Scientist: The target is small ubiquitin-related modifier from Brassicaceae: MVSSSTTISASTASKSRSLTPQRKITLKVKTQQDGREDVYKIGYNAHMKKLMDACCTKRNFEKDTVRFIFGRKELKPRQTPAQLMMEEGDIIDLVTEQGGG

The starting nanobody, numbered sequentially along its chain, is: EVQLVESGGGVVQPGGSLRLSCAASGFTFEYYVMSWVRQAPGKGPEWVSYINSLGFRTRYADSVKGRFTISRDNSKNTLYLQMNSLRPEDTALYYCAKPEYPGDPLYFDLSSQGTLVTVSS

Backbone model:
């Protein structure tokens, strides 16, 4: 149980239009080796695994041969655009050993 | 048993600097957007800043832009607020806040004691 007692709750619902994350977001995946960009639309609170899987399927990449980079950090499958504060059109860099796909 | 413990507050002259820290425990810190919120005497809570789960994307209230810098160290489960060029209107009790949901920085409960910052000449 939350025992912290003297809780000061702060609601900013009155500013929801300007502060509420969008429910879906459009992101770009750019393959570093060939510069190809593919566009994906996912839920703002969806796991990045959904985008990663879609990309690997579309590009015929094996999952263990690719890495997805955002903000110079490798993305983890359970992260969400909301946790990363992603914006429309943000670019995720894909590094792969596979070619010709 | 979420715990957030703020420190680093104190009394400074206008134009001074302070660095606030927030030690976090009881949750997977690296998955959460984290916020600083302040409450001046007799006023309601005011959002100050928030930072994405990985520490590289930030947002600031207009009143603090260019003067305050939010940061985090996920290896130490610690959130920071560097406050420069402090003004009397920055006087407030400062809280770090964990959102109820990992990606929703503006819906949170203030369950900690906060750290007091007083800016006076």
């Amino acid at each position: 149980m939350v025992s912290s007692s003297t809780t000061i709750s702060a609601s900013t619902a009155s500013k929801s239009r300007s502060l509420t994350p969008q429910r879906k977001i459009t992101l770009k995946v750019k393959t570093q080796q060939d510069g190809r960009e593919d566009v994906y639309k996912i839920g703002y609170n969806a796991h990045m695994k959904k985008l990663m899987d879609a990309c690997c399927t579309k590009r015929n990449f094996e999952k263990d041969t690719v890495r997805f980079i955002f903000g110079r950090k490798e993305l983890k499958p359970r992260q969400t655009p909301a946790q990363l504060m992603m914006e429309e059109g943000d670019i995720i860099d894909l590094v792969t050993e596979q070619g010709g796909g | 048993e979420v715990q957030l413990v703020e420190s680093g507050g104190g009394v400074v002259q206008p134009g001074g600097s302070l660095r606030l820290s927030c030690a976090a425990s009881g949750f997977t810190f690296e998955y959460y957007v984290m916020s600083w919120v302040r409450q001046a005497p007799g006023k309601g809570p005011e959002w100050v800043s928030y930072i994405n789960s990985l520490g590289f994307r930030t947002r600031y209230a207009d009143s603090v832009k260019g003067r305050f810098t939010i940061s985090r160290d996920n290896s130490k489960n610690t959130l920071y607020l560097q406050m420069n060029s402090l003004r009397p209107e920055d006087t407030a009790l400062y809280y770090c806040a964990k959102p109820e949901y990992p990606g929703d920085p503006l819906y949170f409960d203030l369950s900690s004691q906060g750290t007091l910052v007083t800016v006076s000449s």

Colleague: All structures and binding outcomes here are computational estimates, not measurements.

Scientist: What does Asn52Thr/Phe108Tyr do to the binder?

Colleague: It brings a large predicted loss. In the parent, Asn52 hydrogen-bonds to the backbone of target Leu84 and rests against Leu84 and Met85, while Phe108 has no steady contact. Threonine may be too short to keep that bond, but the design has no reliable pose in which to check.

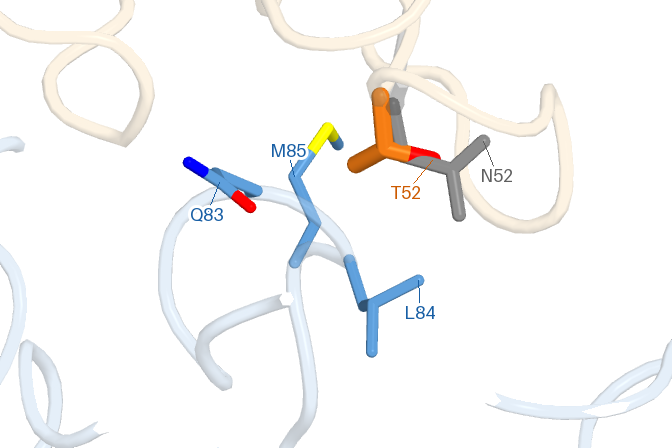
Asn52Thr is overlaid on the parent's pose near target Gln83, Leu84 and Met85, with the old side chain gray, the new one orange and target residues blue. The close-ups each come from a single predicted structure, whose polar contacts are dashed; only those that persist from model to model count as bonds in the text.

Scientist: What about Phe56Met/Phe108Leu?

Colleague: Binding is predicted to be greatly impaired. The binder's Phe56 lies against target Phe70 and Gly71, and flexible methionine may be a poor substitute for a flat ring there. The new contacts are too uncertain to describe, and the starting sequence remains the parent.

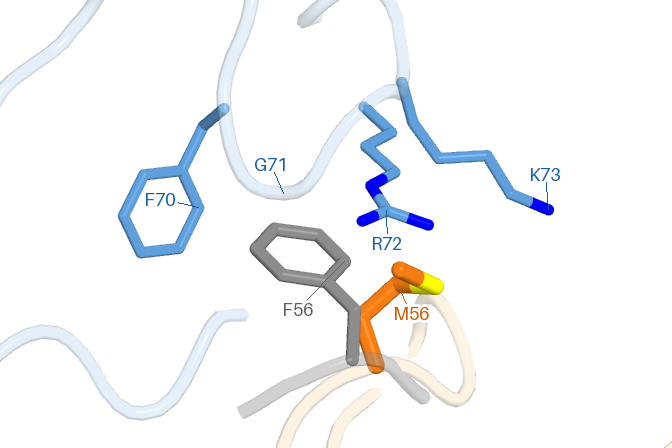
Phe56Met is shown beside target Phe70, Gly71, Arg72 and Lys73.

Scientist: And Tyr31Asp/Phe108Leu?

Colleague: This is a predicted gain, and it becomes the parent. Asp31 keeps the backbone hydrogen bond that tyrosine makes to target Gln83, Leu108 now grazes target Ile8, and the pose shifts. These contacts don't say which mutation helps. Since Leu108 is acceptable here, Phe56Met looks the likelier cause of the previous loss.

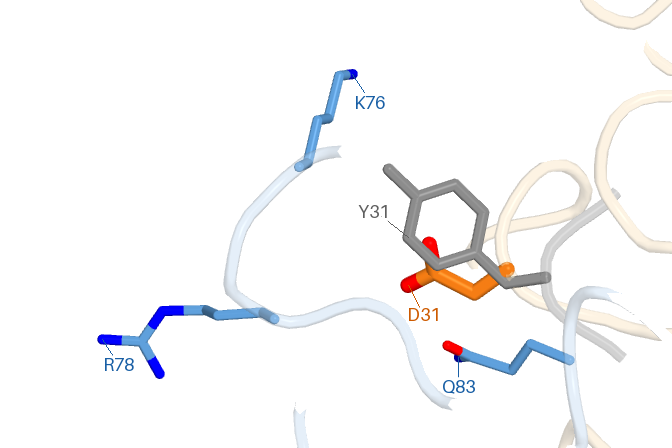
Tyr31Asp appears with target Lys76, Arg78 and Gln83.

Scientist: With those two carried forward, how does Ile51Val/Asn52Leu fare?

Colleague: The predicted loss is large. The parent's Ile51 only brushes target Met85, whereas Asn52 bonds to the backbone of target Leu84. Leucine is about the size of asparagine but lacks its hydrogen-bonding amide. That is a plausible cause, though no dependable pose emerges.

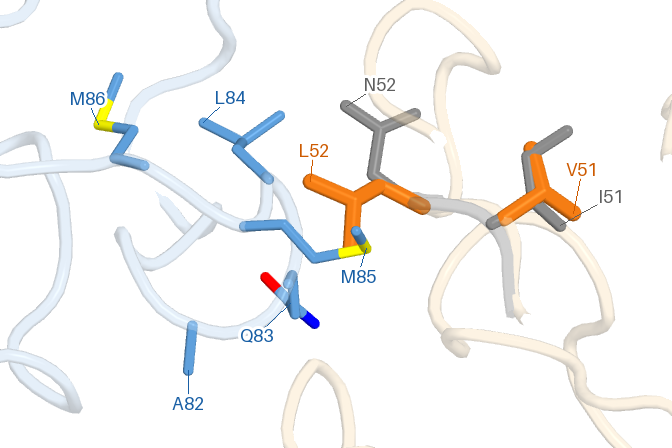
Ile51Val/Asn52Leu is laid onto the parent's pose along target Ala82 to Met86.

Scientist: What happens with Gly103Asn/Leu108Arg?

Colleague: It is predicted to impair binding. Gly103 lightly touches target Ala82 and Gln83, as Leu108 does target Ile8. The pose moves, and neither replacement holds a steady contact. Extra bulk or charge may be unwelcome, but such faint contacts explain little.

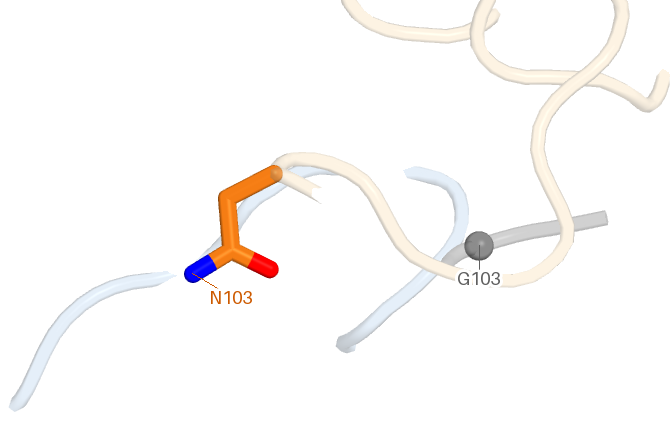
Gly103Asn is shown with the parent laid onto the new pose and no target residue close enough to draw.

Scientist: How about Val33Ile/Phe56Ser?

Colleague: That gives a predicted loss. Ile33 sits against target Gln83 and Met85 just as valine does. In the shifted pose, Ser56 still meets target Gly71 but loses the ring's contact with Phe70, which makes it the more likely source of the trouble.

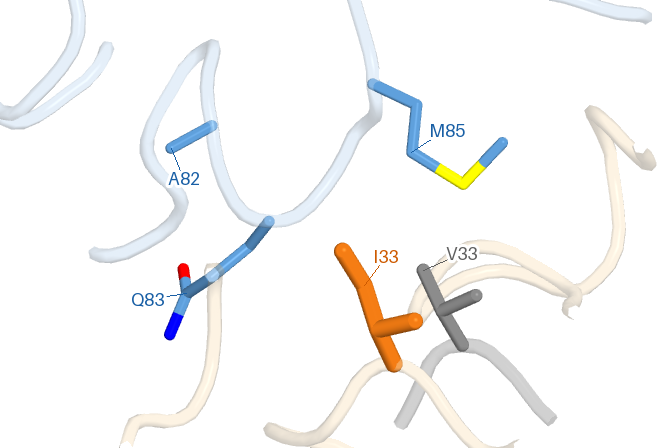
Val33Ile is seen next to target Ala82, Gln83 and Met85.

Scientist: What comes of Val33Tyr/Asn52Leu?

Colleague: A large loss is predicted, with no trustworthy pose. Tyrosine may crowd the spot where Val33 fits against target Gln83 and Met85. Leucine again removes the amide that bonds to target Leu84, so the loss could arise without any harm from tyrosine.

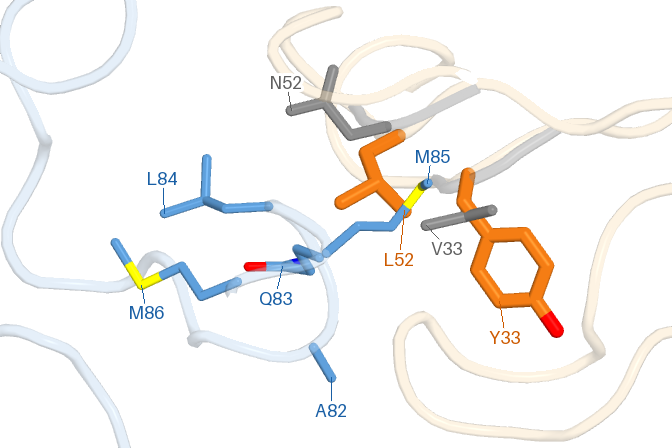
Val33Tyr/Asn52Leu is superimposed on the parent's pose beside target Thr80 to Met86.

Scientist: And Leu54Gly/Asp104Ala?

Colleague: Binding is predicted to weaken. Leu54 lies against target Lys73 and Leu84, while glycine, having no side chain, only skims Lys73. Asp104 forms a salt bridge with target Arg17, and alanine keeps no steady contact. The pose shifts too, and either missing interaction could be responsible.

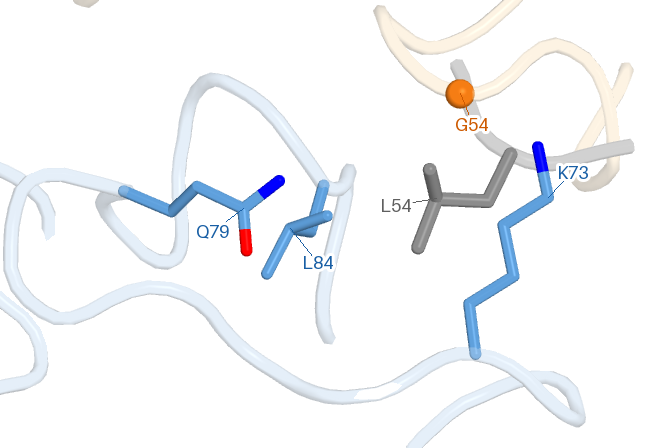
Leu54Gly is drawn with target Lys73, Gln79 and Leu84.

Scientist: Where does Arg57His/Leu108His land?

Colleague: It comes out as a large predicted loss. In the parent, Arg57 hydrogen-bonds to the backbone of target Met85, leans on Met85 and Glu87, and forms salt bridges with Glu87 and Asp90. Histidine is shorter and mostly uncharged, so it probably cannot do all that. Leu108 has only its light touch on target Ile8 to lose, but the new arrangement is unresolved.

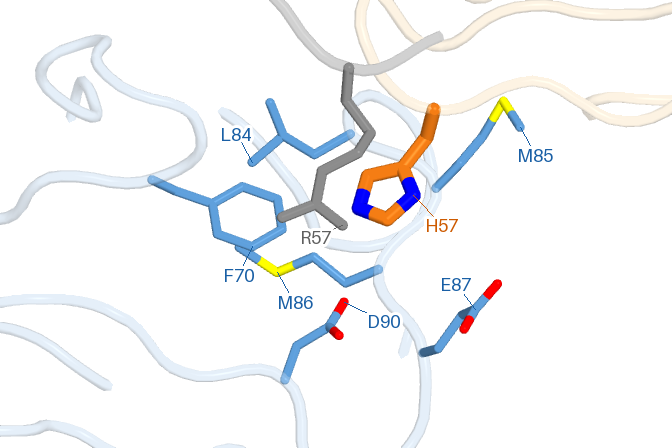
Arg57His is shown among target residues including Met85, Glu87 and Asp90.

Scientist: What is the result of Phe56Asn/Tyr107Asp?

Colleague: The pair is predicted to impair binding. Asn56 trades the ring's packing for hydrogen bonds to the backbone of target Phe70 and Gly71. Tyr107 rests on target Ala13 and Arg17, whereas aspartate finds no steady partner. The new bonds apparently do not make up for the packing removed.

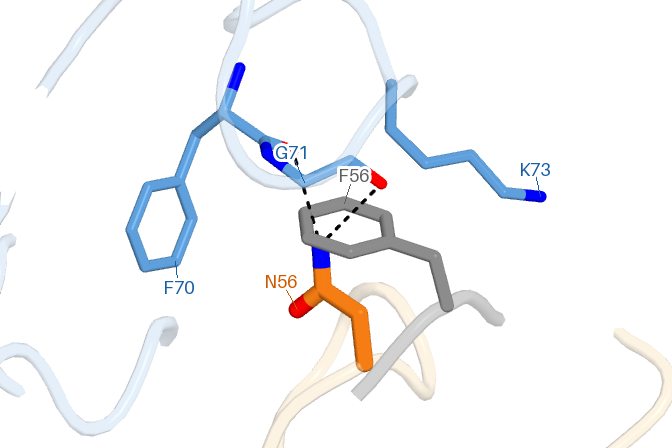
Phe56Asn appears beside target Phe70, Gly71 and Lys73.

Scientist: How does Phe56Leu/Gly103Ala compare with the parent?

Colleague: It shows a large predicted loss and cannot be placed reliably on the target. Leucine, like methionine, is hydrophobic, so that property alone may not satisfy target Phe70 and Gly71. Alanine could also contribute by restricting the binder's loop near target Ala82 and Gln83.

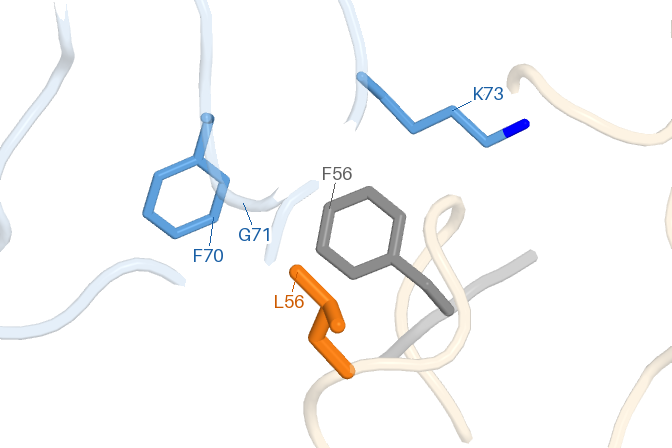
Phe56Leu is pictured with target Phe70, Gly71 and Lys73.

Scientist: What about Thr58Ile/Asp104Trp?

Colleague: The prediction is a loss. Binder position 58 grazes target Met85 with either side chain. Trp104 gives up the salt bridge to target Arg17 for glancing contacts with Ser14 and Ala82, and in the altered pose binder Tyr107 reaches target Thr7. Both designs that replace Asp104 fall behind, suggesting that its charge is useful in this parent.

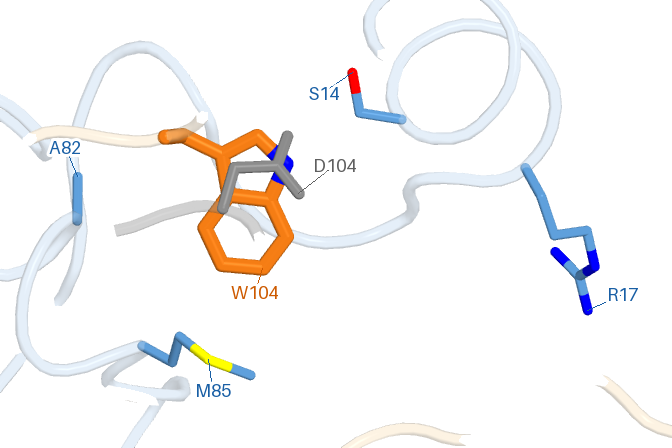
Asp104Trp is shown with target Ser14, Arg17, Ala82 and Met85.

Scientist: And Phe56Asp/Tyr107Ser?

Colleague: These are predicted to impair binding severely. Asp56 loses target Phe70 and scarcely reaches Gly71, while Ser107 lacks tyrosine's contacts with target Ala13 and Arg17. The pose changes, and binder Arg57 loses its salt bridge to target Glu87. Removing both rings probably costs packing, and the new negative charge may add to the damage.

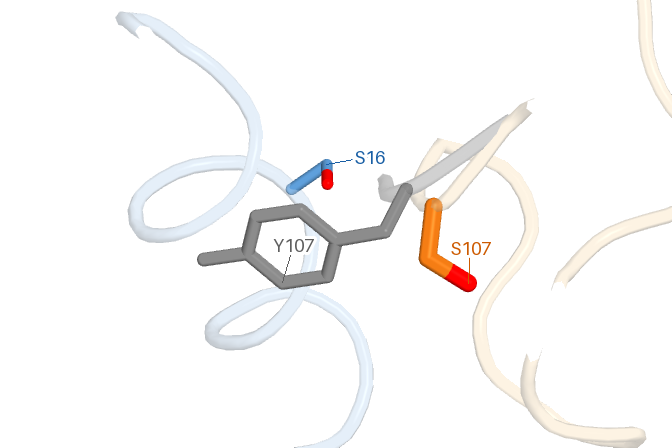
Tyr107Ser is drawn near target Ser16, with the parent laid onto the new pose.

Scientist: What does Arg57Phe/Pro102Thr give?

Colleague: It gives a large predicted loss, without a credible pose. Phenylalanine cannot reproduce arginine's salt bridges to target Glu87 and Asp90, which fits the histidine result. However, threonine also replaces a rigid proline that rests on target Gln83, so the blame may be shared.

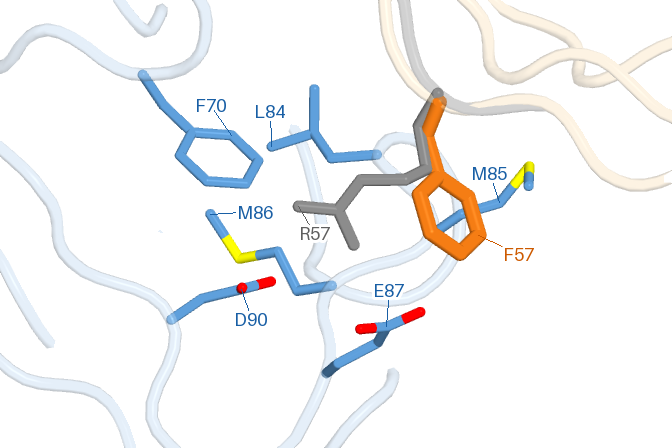
Arg57Phe is overlaid on the parent's pose near target Met85, Glu87 and Asp90.

Scientist: How does Val33Lys/Asn52Phe turn out?

Colleague: Predicted binding drops sharply. Val33 and Asn52 are compact residues fitted against the target's Gln83 to Met85 stretch. A long charged chain and a bulky ring may not fit there, and phenylalanine cannot supply asparagine's hydrogen bond. The modelled complex is too uncertain to confirm either idea.

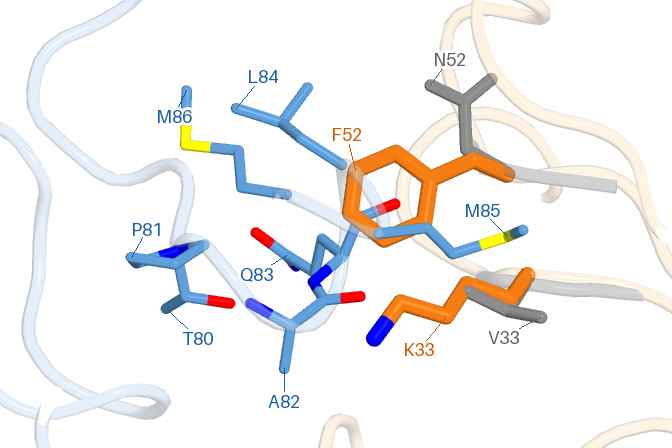
Val33Lys/Asn52Phe is placed on the parent's pose alongside target Thr80 to Met86.

Scientist: What about Ser53Ile/Thr58Ala?

Colleague: It is predicted to improve binding greatly, and it becomes the parent. Ser53 touches target Gln83 and hydrogen-bonds to its backbone through both side chain and main chain. Ile53 keeps the main-chain bond and spreads its packing across target Gln79, Gln83 and Leu84. Ala58, like threonine, just brushes target Met85. The pose shifts, costing binder Arg57 its salt bridge to target Glu87. Broader nonpolar packing plausibly outweighs the lost polar contacts, although neither mutation is tested alone.

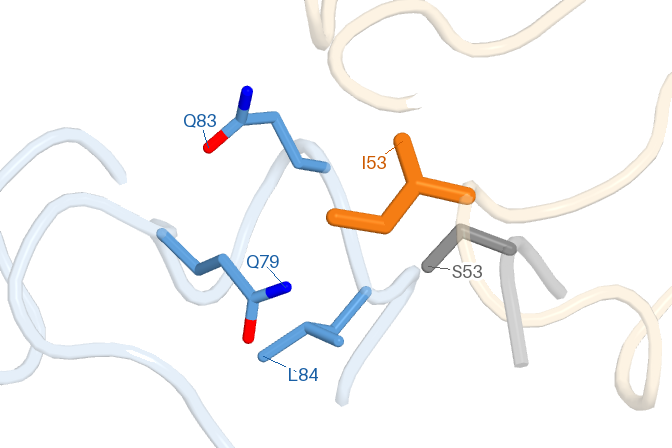
Ser53Ile is shown with target Gln79, Gln83 and Leu84.

Scientist: On that parent, what does Asp31Leu/Gly103Trp do?

Colleague: It produces a predicted loss. In this parent Asp31 has a salt bridge with target Arg78, and leucine retains only the backbone bond to Gln83. Trp103 swaps glycine's faint contacts with target Ala82 and Gln83 for packing against Pro21 and Asn45. Elsewhere, binder Glu30 loses its salt bridge to target Lys76, and binder Pro102 leaves target Gln83. The added packing seems too little compensation.

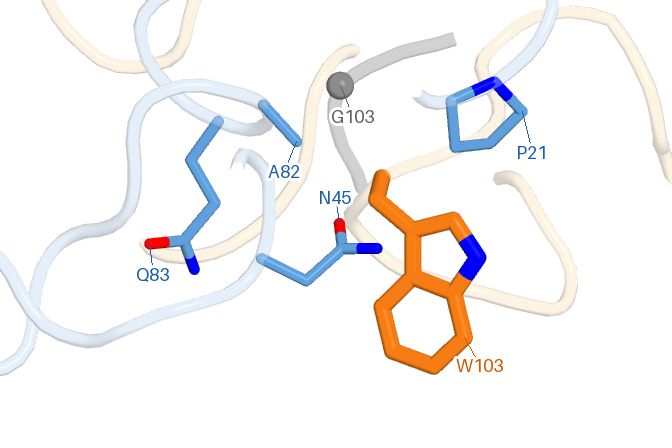
Gly103Trp appears with target Pro21, Asn45, Ala82 and Gln83.

Scientist: And Ile51Trp/Leu108Thr?

Colleague: Here the predicted loss is large, and no pose is convincing. Ile51 only skims target Met85, and Leu108 does the same at target Ile8, Ser11 and Thr12, so the contacts don't explain it. Bulky tryptophan might disturb the nanobody's own structure next to Asn52.

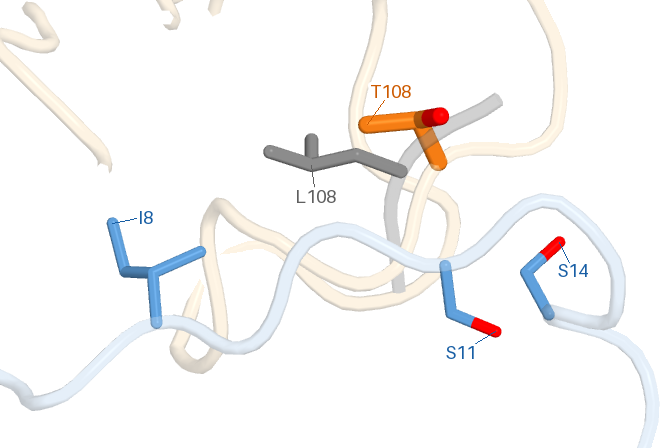
Leu108Thr is laid onto the parent's pose near target Ile8, Ser11 and Ser14.

Scientist: What happens with Tyr50Lys/Tyr101Met?

Colleague: Predicted binding is essentially unchanged, so the parent stays. Lys50 rests on target Met85 as tyrosine does, perhaps using the hydrocarbon part of its chain. Binder position 101 has no steady contact before or after. The pose shifts and binder Glu30 loses its salt bridge to target Lys76, with no evident net cost.

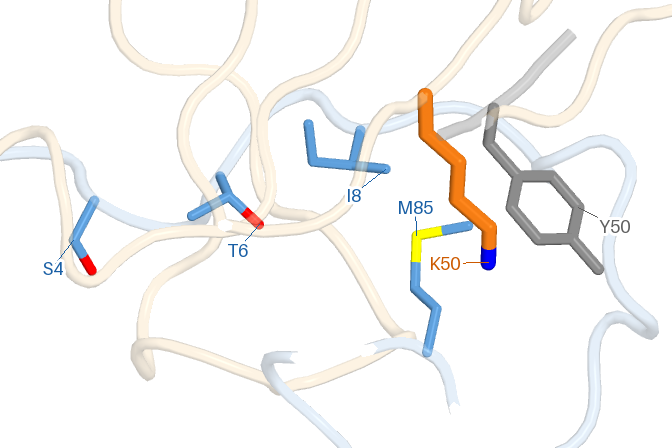
Tyr50Lys is drawn with target Ser4, Thr6, Ile8 and Met85.

Scientist: Which design ranks best overall?

Colleague: The one carrying Tyr31Asp/Ser53Ile/Thr58Ala/Phe108Leu. It shows a large predicted gain over the start, with moderate confidence in its modelled interface. Its sequence is: EVQLVESGGGVVQPGGSLRLSCAASGFTFEDYVMSWVRQAPGKGPEWVSYINILGFRARYADSVKGRFTISRDNSKNTLYLQMNSLRPEDTALYYCAKPEYPGDPLYLDLSSQGTLVTVSS

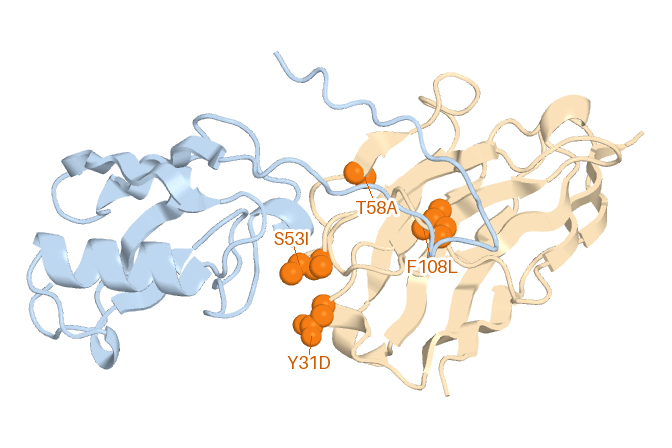
The whole final complex has the target in pale blue, the binder in pale orange and the side chains that differ from the start as orange spheres.

Scientist: So what does this target want from a binder?

Colleague: The predictions favor a close fit around target Gln83, Leu84 and Met85. On the binder, that means asparagine at 52 to bond to the target backbone, a compact residue such as valine at 33, and nonpolar packing from Ile53, Leu54 and Pro102. Position 50 appears to accept either tyrosine or lysine against target Met85. Beside this core, they favor the ring of Phe56 against target Phe70 and Gly71.

Complementary charges surround these contacts. Binder Arg57 and Arg59 pair with target Asp90 and Glu87, while binder Glu30 and Asp31 pair with target Lys76 and Arg78, though the Glu30 bridge looks dispensable.

The predictions argue against replacing Asn52, removing the ring at 56 or the arginine at 57, cutting back Leu54, and enlarging Gly103. Designs that replace Asp104 or Tyr107 also lose ground, although neither is a main contact in the final model. Because the mutations all come in pairs, these preferences are inferences, best supported at 52 and 56, where several different replacements agree.